# Side-chain swaps in a nanobody against KstR2

The nanobody covered a helical surface of its target, the HTH-type transcriptional repressor KstR2 from Oceanospirillales. This surface combined a row of aspartates, a patch rich in leucine and a stretch of small or polar residues. All structures and binding outcomes described here were computed, and none came from an experiment.

Target sequence: MSDTVAIRPPAAAIDEQSPRERLLMAAASLFRSKGYDRTTVRDIANEVGILSGSIFHHFRNKDEILRAVMADCVDTLLINMDKALASAQTPEQRLRAMIRCELESILGEQGNALTVLVFEWRALSEESKTSLLASRSQYEQLWHHELQLAEDAGLVKESIDPLILRRFLGGALYWTTHWYQSDGDYNIDQLTEQAMALVMK

Starting nanobody sequence: QVQLAESGGGLVQPGGSLRLSCSASGGTSRIRVMGWYRQAPGKQRELVASILMLGIVLTNYADSVKGRFTISRDNVEKRVYLEMNNLKPEDTAVYYCNAKAGSDDYWGQGTQVTVSS

Co-folded model of the target and the binder:
Amino acid sequence: MSDTVAIRPPAAAIDEQSPRERLLMAAASLFRSKGYDRTTVRDIANEVGILSGSIFHHFRNKDEILRAVMADCVDTLLINMDKALASAQTPEQRLRAMIRCELESILGEQGNALTVLVFEWRALSEESKTSLLASRSQYEQLWHHELQLAEDAGLVKESIDPLILRRFLGGALYWTTHWYQSDGDYNIDQLTEQAMALVMK
Amino acid sequence: QVQLAESGGGLVQPGGSLRLSCSASGGTSRIRVMGWYRQAPGKQRELVASILMLGIVLTNYADSVKGRFTISRDNVEKRVYLEMNNLKPEDTAVYYCNAKAGSDDYWGQGTQVTVSS
């Protein structure tokens, strides 16, 4: 995992962001590249060019920063999925829309925060885990629901448990961060179709 | 600021039913998820049920309440309900309404549910 490169936000996006948003993006990048335990509040403050004491105007401690990074990530994922599914009617169209949406999130601006959500969950305090569980559970339940509809429609192999299919698919989609190049042979739509071919019977 | 108001708690015998209600007021347009948590004395607060407050209607339940509890919503009024059936003594807790808007996390004052004979 040390070979995973943190995604630096575009300069224009940084200029338009609130101080809080800049802080959370820096935190997500550092948590991904150094790990939660090794990242200090001072590291985050230095990355955004503020005094470490100024962070405590926004957050009480490092756990709150981690929780906020993850919470904003899940919020964005849910909003994006709701939008993607608004125009998708059939179980196949909905599954395609969800795969595309998750790939865009993994490979785009949410990539650092999503990586942190996946790999640093255990670092959260019990209070923070409890707080986030409702929204995180909603995101995973959306996948379970749509994969169950796809199975009911005969779109996926009967021999694969939909829960296990989600776990394999999630892993496969995430792994694209290690080899996908936006200027390579595949754009996101083409990559989505390859993932659909993998999932559908 | 979002404010949450719960109602519907009380004392019931095992096997009984209760219906909790929660309404959100204030800047509610960014609420994405609402739900119910509960906390028994000496225990950590735990998720009971949640519901998506977007275009999609999607519910999620803790394993301990599946088949007995039902969460529902009025997304226009930003109101959620928890219908609790076949209540057991282990369901005794303070039940808190919760709403999430990104990293903003809002809690009600709590309503006591007591299940005892």

Residues are numbered sequentially along each chain, not by an antibody scheme. In the starting model, the binder's CDR1 and CDR3 met near target Asp75, CDR2 spanned target Leu78, Asp82 and Gln138, and framework Tyr37 and Leu47 lay against target Ala134. Each variant was compared with the parent sequence, meaning the best design up to that point.

## Asp105His

Swapping binder Asp105 in CDR3 for histidine made the variant rank far lower. The aspartate had formed a hydrogen bond with target Ser131, whereas the variant could not be placed reliably on the target. A larger, mostly neutral ring may have been a poor substitute for a compact carboxylate.

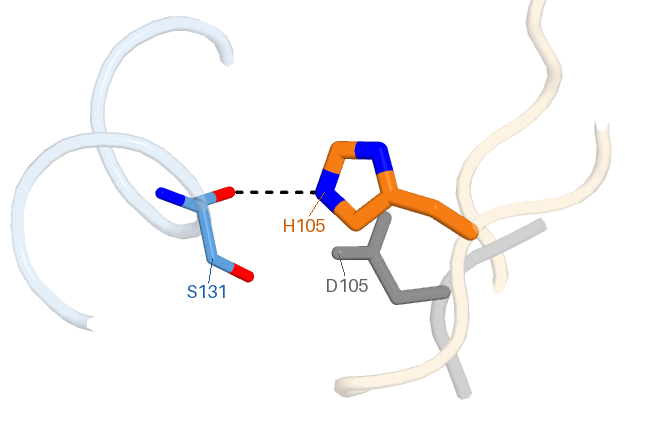
Asp105His is shown beside target Ser131, with the old side chain in gray, the new one in orange and the target in blue. Throughout, dashed lines are the polar contacts of just the one model drawn; the discussion ignores those that don't recur across predictions.

## Thr59Tyr

The CDR2 swap Thr59Tyr was predicted to be harmful. Threonine and tyrosine alike only grazed target Gln138 and Gln141, so the contacts did not explain the decline.

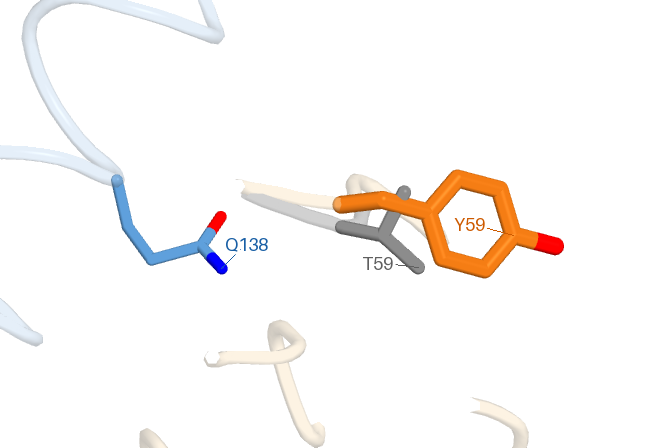
Thr59Tyr is shown with target Gln138.

## Gly102Arg

With Gly102Arg in CDR3, predicted affinity fell. The arginine kept glycine's backbone hydrogen bond to target Asp75, rested against that residue and added salt bridges to target Glu21 and Asp72. These gains were perhaps outweighed by lost loop flexibility or by the cost of stripping water from charged groups.

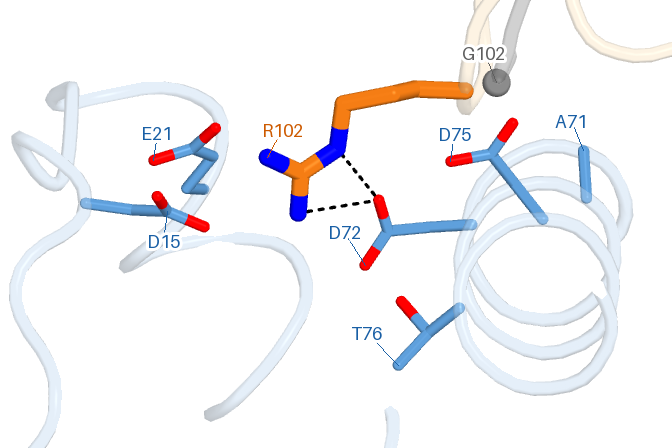
Gly102Arg is shown among target residues including Glu21, Asp72 and Asp75.

## Leu58Arg

The Leu58Arg variant scored far below the parent sequence. Leu58, in CDR2, had nestled against target Gln141, Leu142 and His145 while its backbone hydrogen-bonded to Gln138. No dependable binding arrangement emerged with arginine, whose long, charged side chain may not have fitted there.

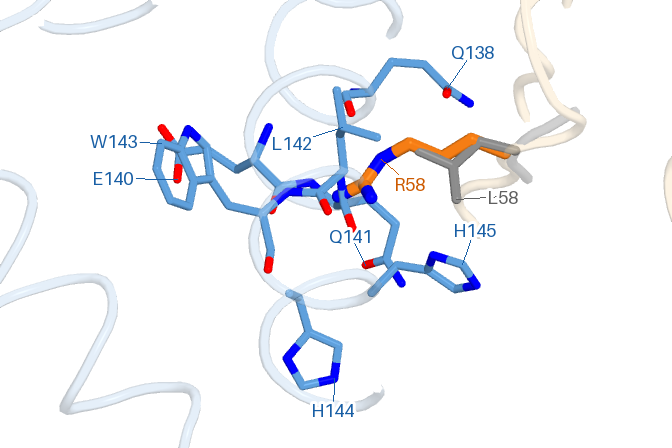
Leu58Arg, laid onto the earlier design's pose, is shown near target Gln138, Gln141, Leu142 and His145.

## Ser103Lys

Predicted affinity fell steeply with Ser103Lys in CDR3. The serine had hydrogen-bonded to target Arg20 and Asp72 and lain against Ala68, but with lysine the position of the binder became uncertain. Lysine probably crowded a site suited to a small hydroxyl group and brought positive charge close to Arg20.

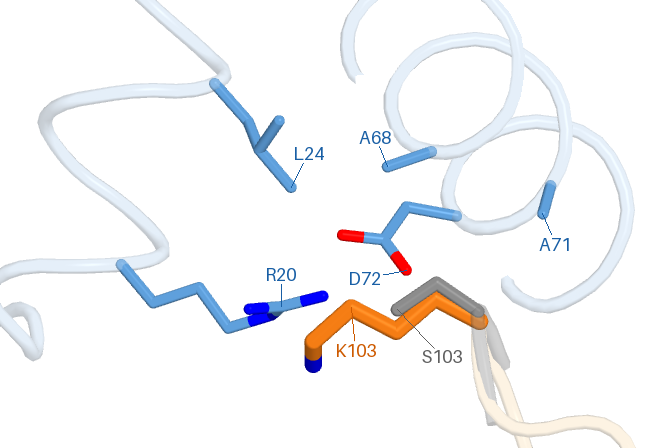
Ser103Lys is shown with target Arg20, Leu24, Ala68, Ala71 and Asp72.

## Leu58Trp

Tryptophan in place of binder Leu58 was predicted to be very harmful. As with arginine, the contacts with target Gln138, Gln141, Leu142 and His145 gave way to an unreliable model. Because the two replacements differ in chemistry but are both larger than leucine, size was the likely problem.

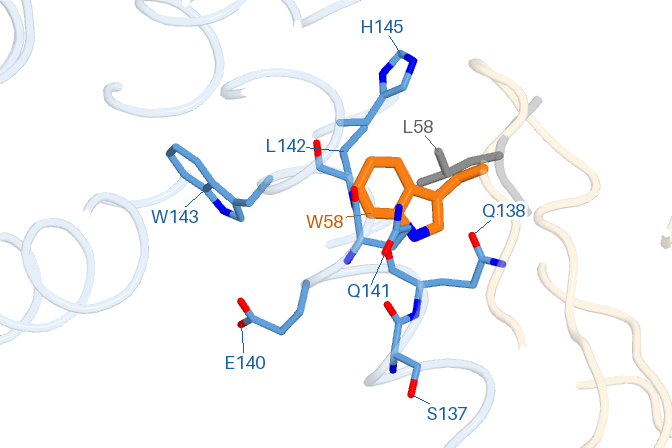
Leu58Trp, laid onto the earlier design's pose, is shown near target Gln138, Gln141, Leu142 and His145.

## Leu52Tyr

The CDR2 swap Leu52Tyr ranked far lower than the parent sequence. Leucine had made a nonpolar contact with target Leu78, and the tyrosine variant lacked a well-defined placement. A rigid aromatic ring may have been unable to occupy the same space.

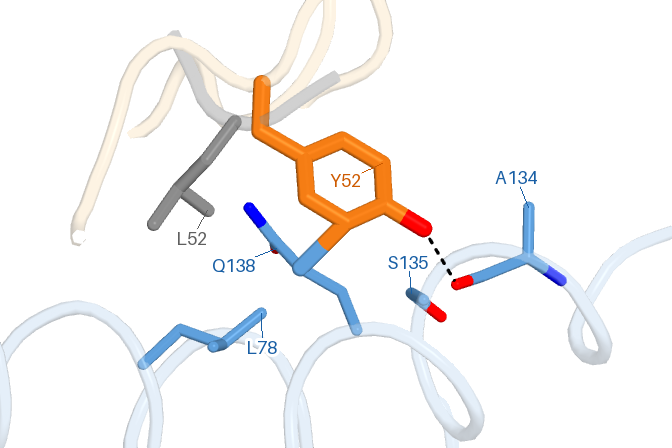
Leu52Tyr is shown with target Leu78, Ala134, Ser135 and Gln138.

## Gly55Lys

Predicted affinity rose with Gly55Lys in CDR2, and the swap was carried forward. The backbone hydrogen bond to target Asp82 persisted, and the lysine now also leaned against that aspartate. Added contact and a positive charge near an acidic residue may both have helped, although no salt bridge appeared.

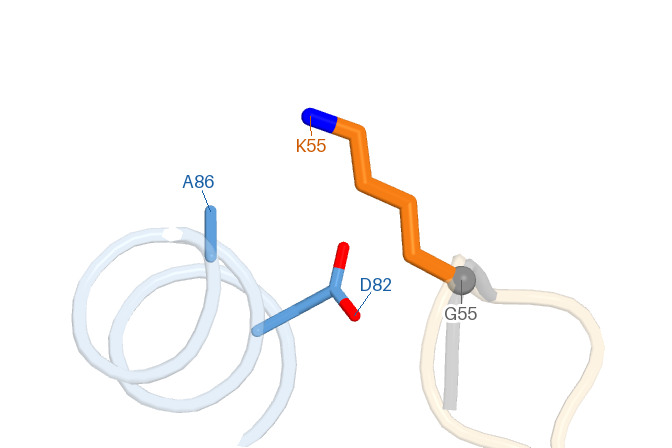
Gly55Lys is shown with target Asp82 and Ala86.

## Ile56Leu

Ile56Leu, at the next CDR2 position, scored above the parent sequence and was retained alongside Lys55. Both isomers hydrogen-bonded to target Asp82 through the backbone and touched Asp82, Leu85 and Leu142. The unchanged contacts left the gain unexplained, though branching farther from the backbone might have eased the fit.

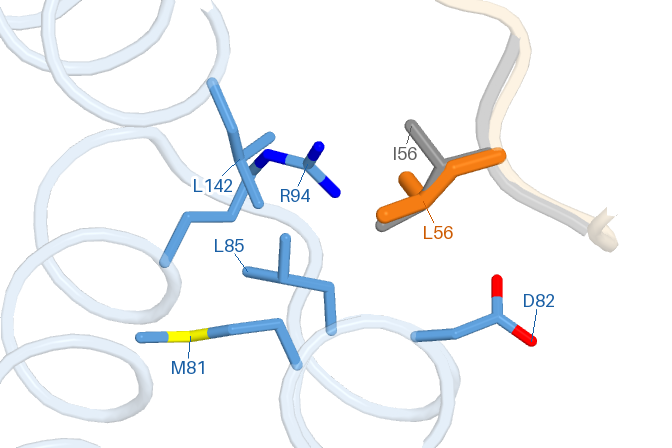
Ile56Leu is shown with target Met81, Asp82, Leu85, Arg94 and Leu142.

## Leu52Ile

Swapping binder Leu52 for isoleucine caused a large fall in predicted affinity. Leucine had by then been touching target Leu78 and Gln138, but isoleucine reached only Gln138. Elsewhere, binder Gly102 lost its backbone hydrogen bond to target Asp75, while binder Arg32 gained contact with that aspartate. Together with the tyrosine result, this suggested that leucine's particular shape mattered more than hydrophobicity alone.

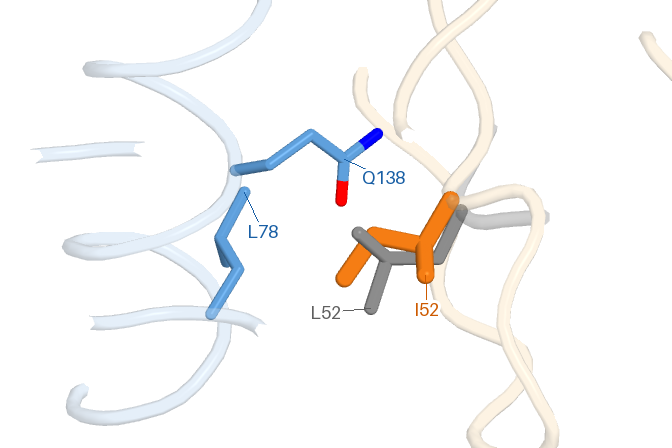
Leu52Ile is shown with target Leu78 and Gln138.

## Ser50Thr

The Ser50Thr variant, altered in CDR2, ranked lower. Threonine kept the side-chain hydrogen bond to target Gln138 but lost serine's backbone bond to it and the contact with target Ala134. Binder Tyr37 and Leu47 also lost their close fit against Ala134, and Leu52 parted from Gln138. The extra methyl group may have pushed these surfaces apart, and new contacts from binder Arg32 to target Asp75 and binder Leu54 to target Ile79 did not compensate.

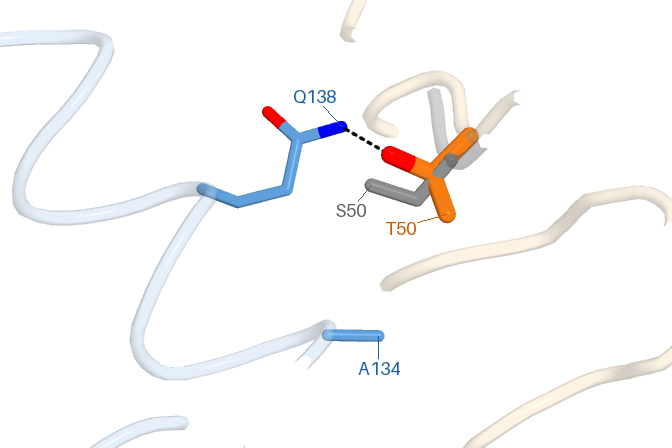
Ser50Thr is shown with target Ala134 and Gln138.

## Arg32Asn

Arg32Asn in CDR1 was predicted to be helpful and joined Lys55 and Leu56 in the parent sequence. A hydrogen bond replaced the salt bridge to target Asp75, and contact with target Ile79 remained. Binder Ser50 gained a hydrogen bond to the backbone of target Ala134, binder Lys100 gained one to target Ser131, and binder Asp104 formed a salt bridge with target Arg20. Binder Ser103 lost its backbone bond to target Asp72. The shorter side chain may have let the wider interface settle more favorably.

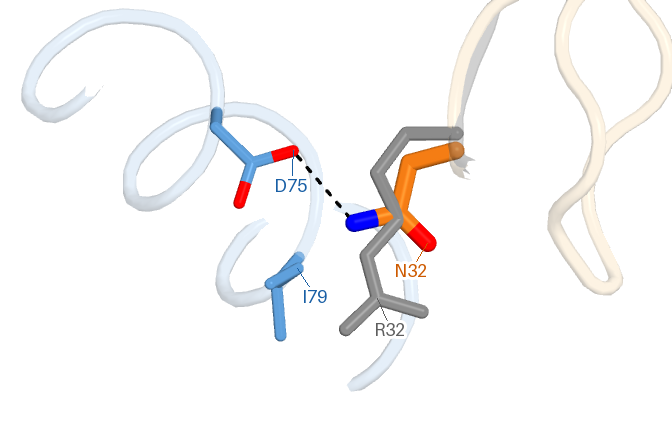
Arg32Asn is shown with target Asp75 and Ile79.

## Asp105His

Repeated in the updated background, Asp105His again scored far below the parent sequence. Binder Asp105 had still been hydrogen-bonded to target Ser131, and histidine again left the complex poorly defined. The preference for aspartate thus survived the intervening swaps.

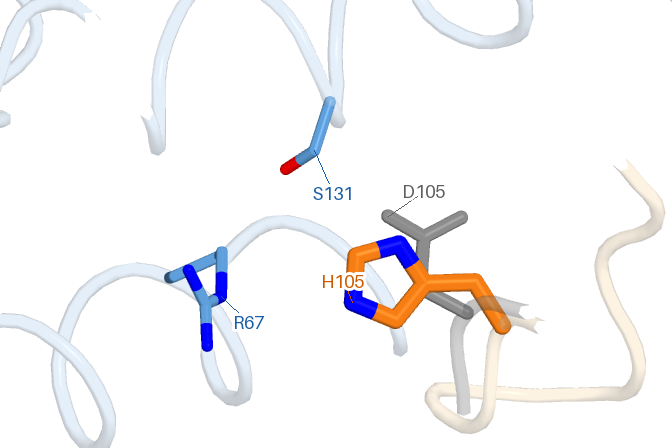
Asp105His is shown with target Arg67 and Ser131.

## Leu58Asn

Leu58Asn left predicted affinity about the same and was not adopted. Asparagine kept the backbone bond to target Gln138 and the contact with Leu142, and traded the contacts with Gln141 and His145 for a side-chain hydrogen bond to Gln138. Binder Ser103 also gained a backbone bond to target Arg67. Although arginine and tryptophan had been tried on an earlier parent, tolerance of a polar residue near leucine's size supported the idea that bulk was the constraint.

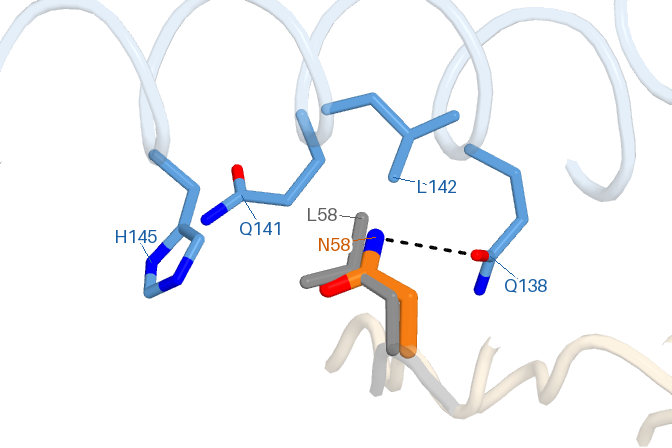
Leu58Asn is shown with target Gln138, Gln141, Leu142 and His145.

## Val57Lys

The CDR2 swap Val57Lys was predicted to be harmless but ranked about level with the parent sequence, so valine stayed. Neither side chain made persistent contact with the target, which probably accounted for the indifference.

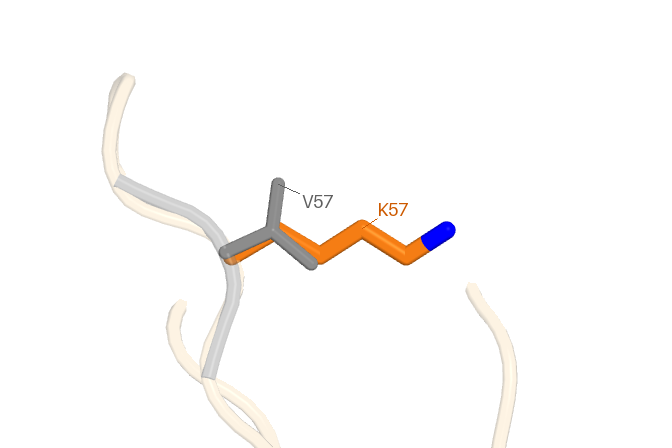
Val57Lys is shown with no target residue close enough to be drawn.

## The resulting design

The best design carried Arg32Asn, Gly55Lys and Ile56Leu. It ranked far higher than the starting nanobody, and its interface was predicted with confidence.

Final nanobody sequence: QVQLAESGGGLVQPGGSLRLSCSASGGTSRINVMGWYRQAPGKQRELVASILMLKLVLTNYADSVKGRFTISRDNVEKRVYLEMNNLKPEDTAVYYCNAKAGSDDYWGQGTQVTVSS

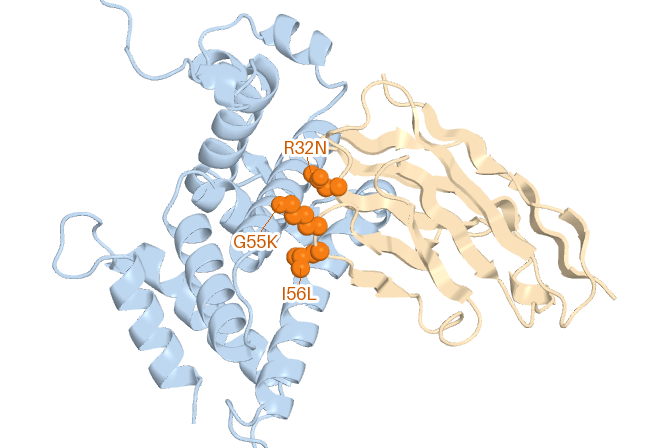
The whole final complex is shown with the target in pale blue, the binder in pale orange and the side chains that differ from the start as orange spheres.

## What the predictions favor against KstR2

The predictions favored closely fitting aliphatic side chains in the binder's CDR2: leucine at 52 against target Leu78, and leucine at 56 against target Leu85 and Leu142. Position 58 accepted leucine or the similarly sized asparagine, and lysine was preferred to glycine at 55, beside target Asp82.

At the polar contacts they favored compact binder residues: Asn32 for target Asp75, Ser50 for Gln138, Ser103 for Arg20 and Asp105 for Ser131, with Gly102 offering its backbone to Asp75. Binder Tyr37, Leu47, Leu54, Lys100 and Asp104 also supported the modelled interface but were never varied.

The swaps to avoid, by these predictions, were larger side chains at binder positions 52, 58, 59, 102, 103 and 105, and branching next to the backbone at 50, 52 and 56. Salt bridges to the target's acidic residues were a poor guide on their own, since arginine formed them at both 32 and 102 yet ranked below a smaller, neutral residue each time.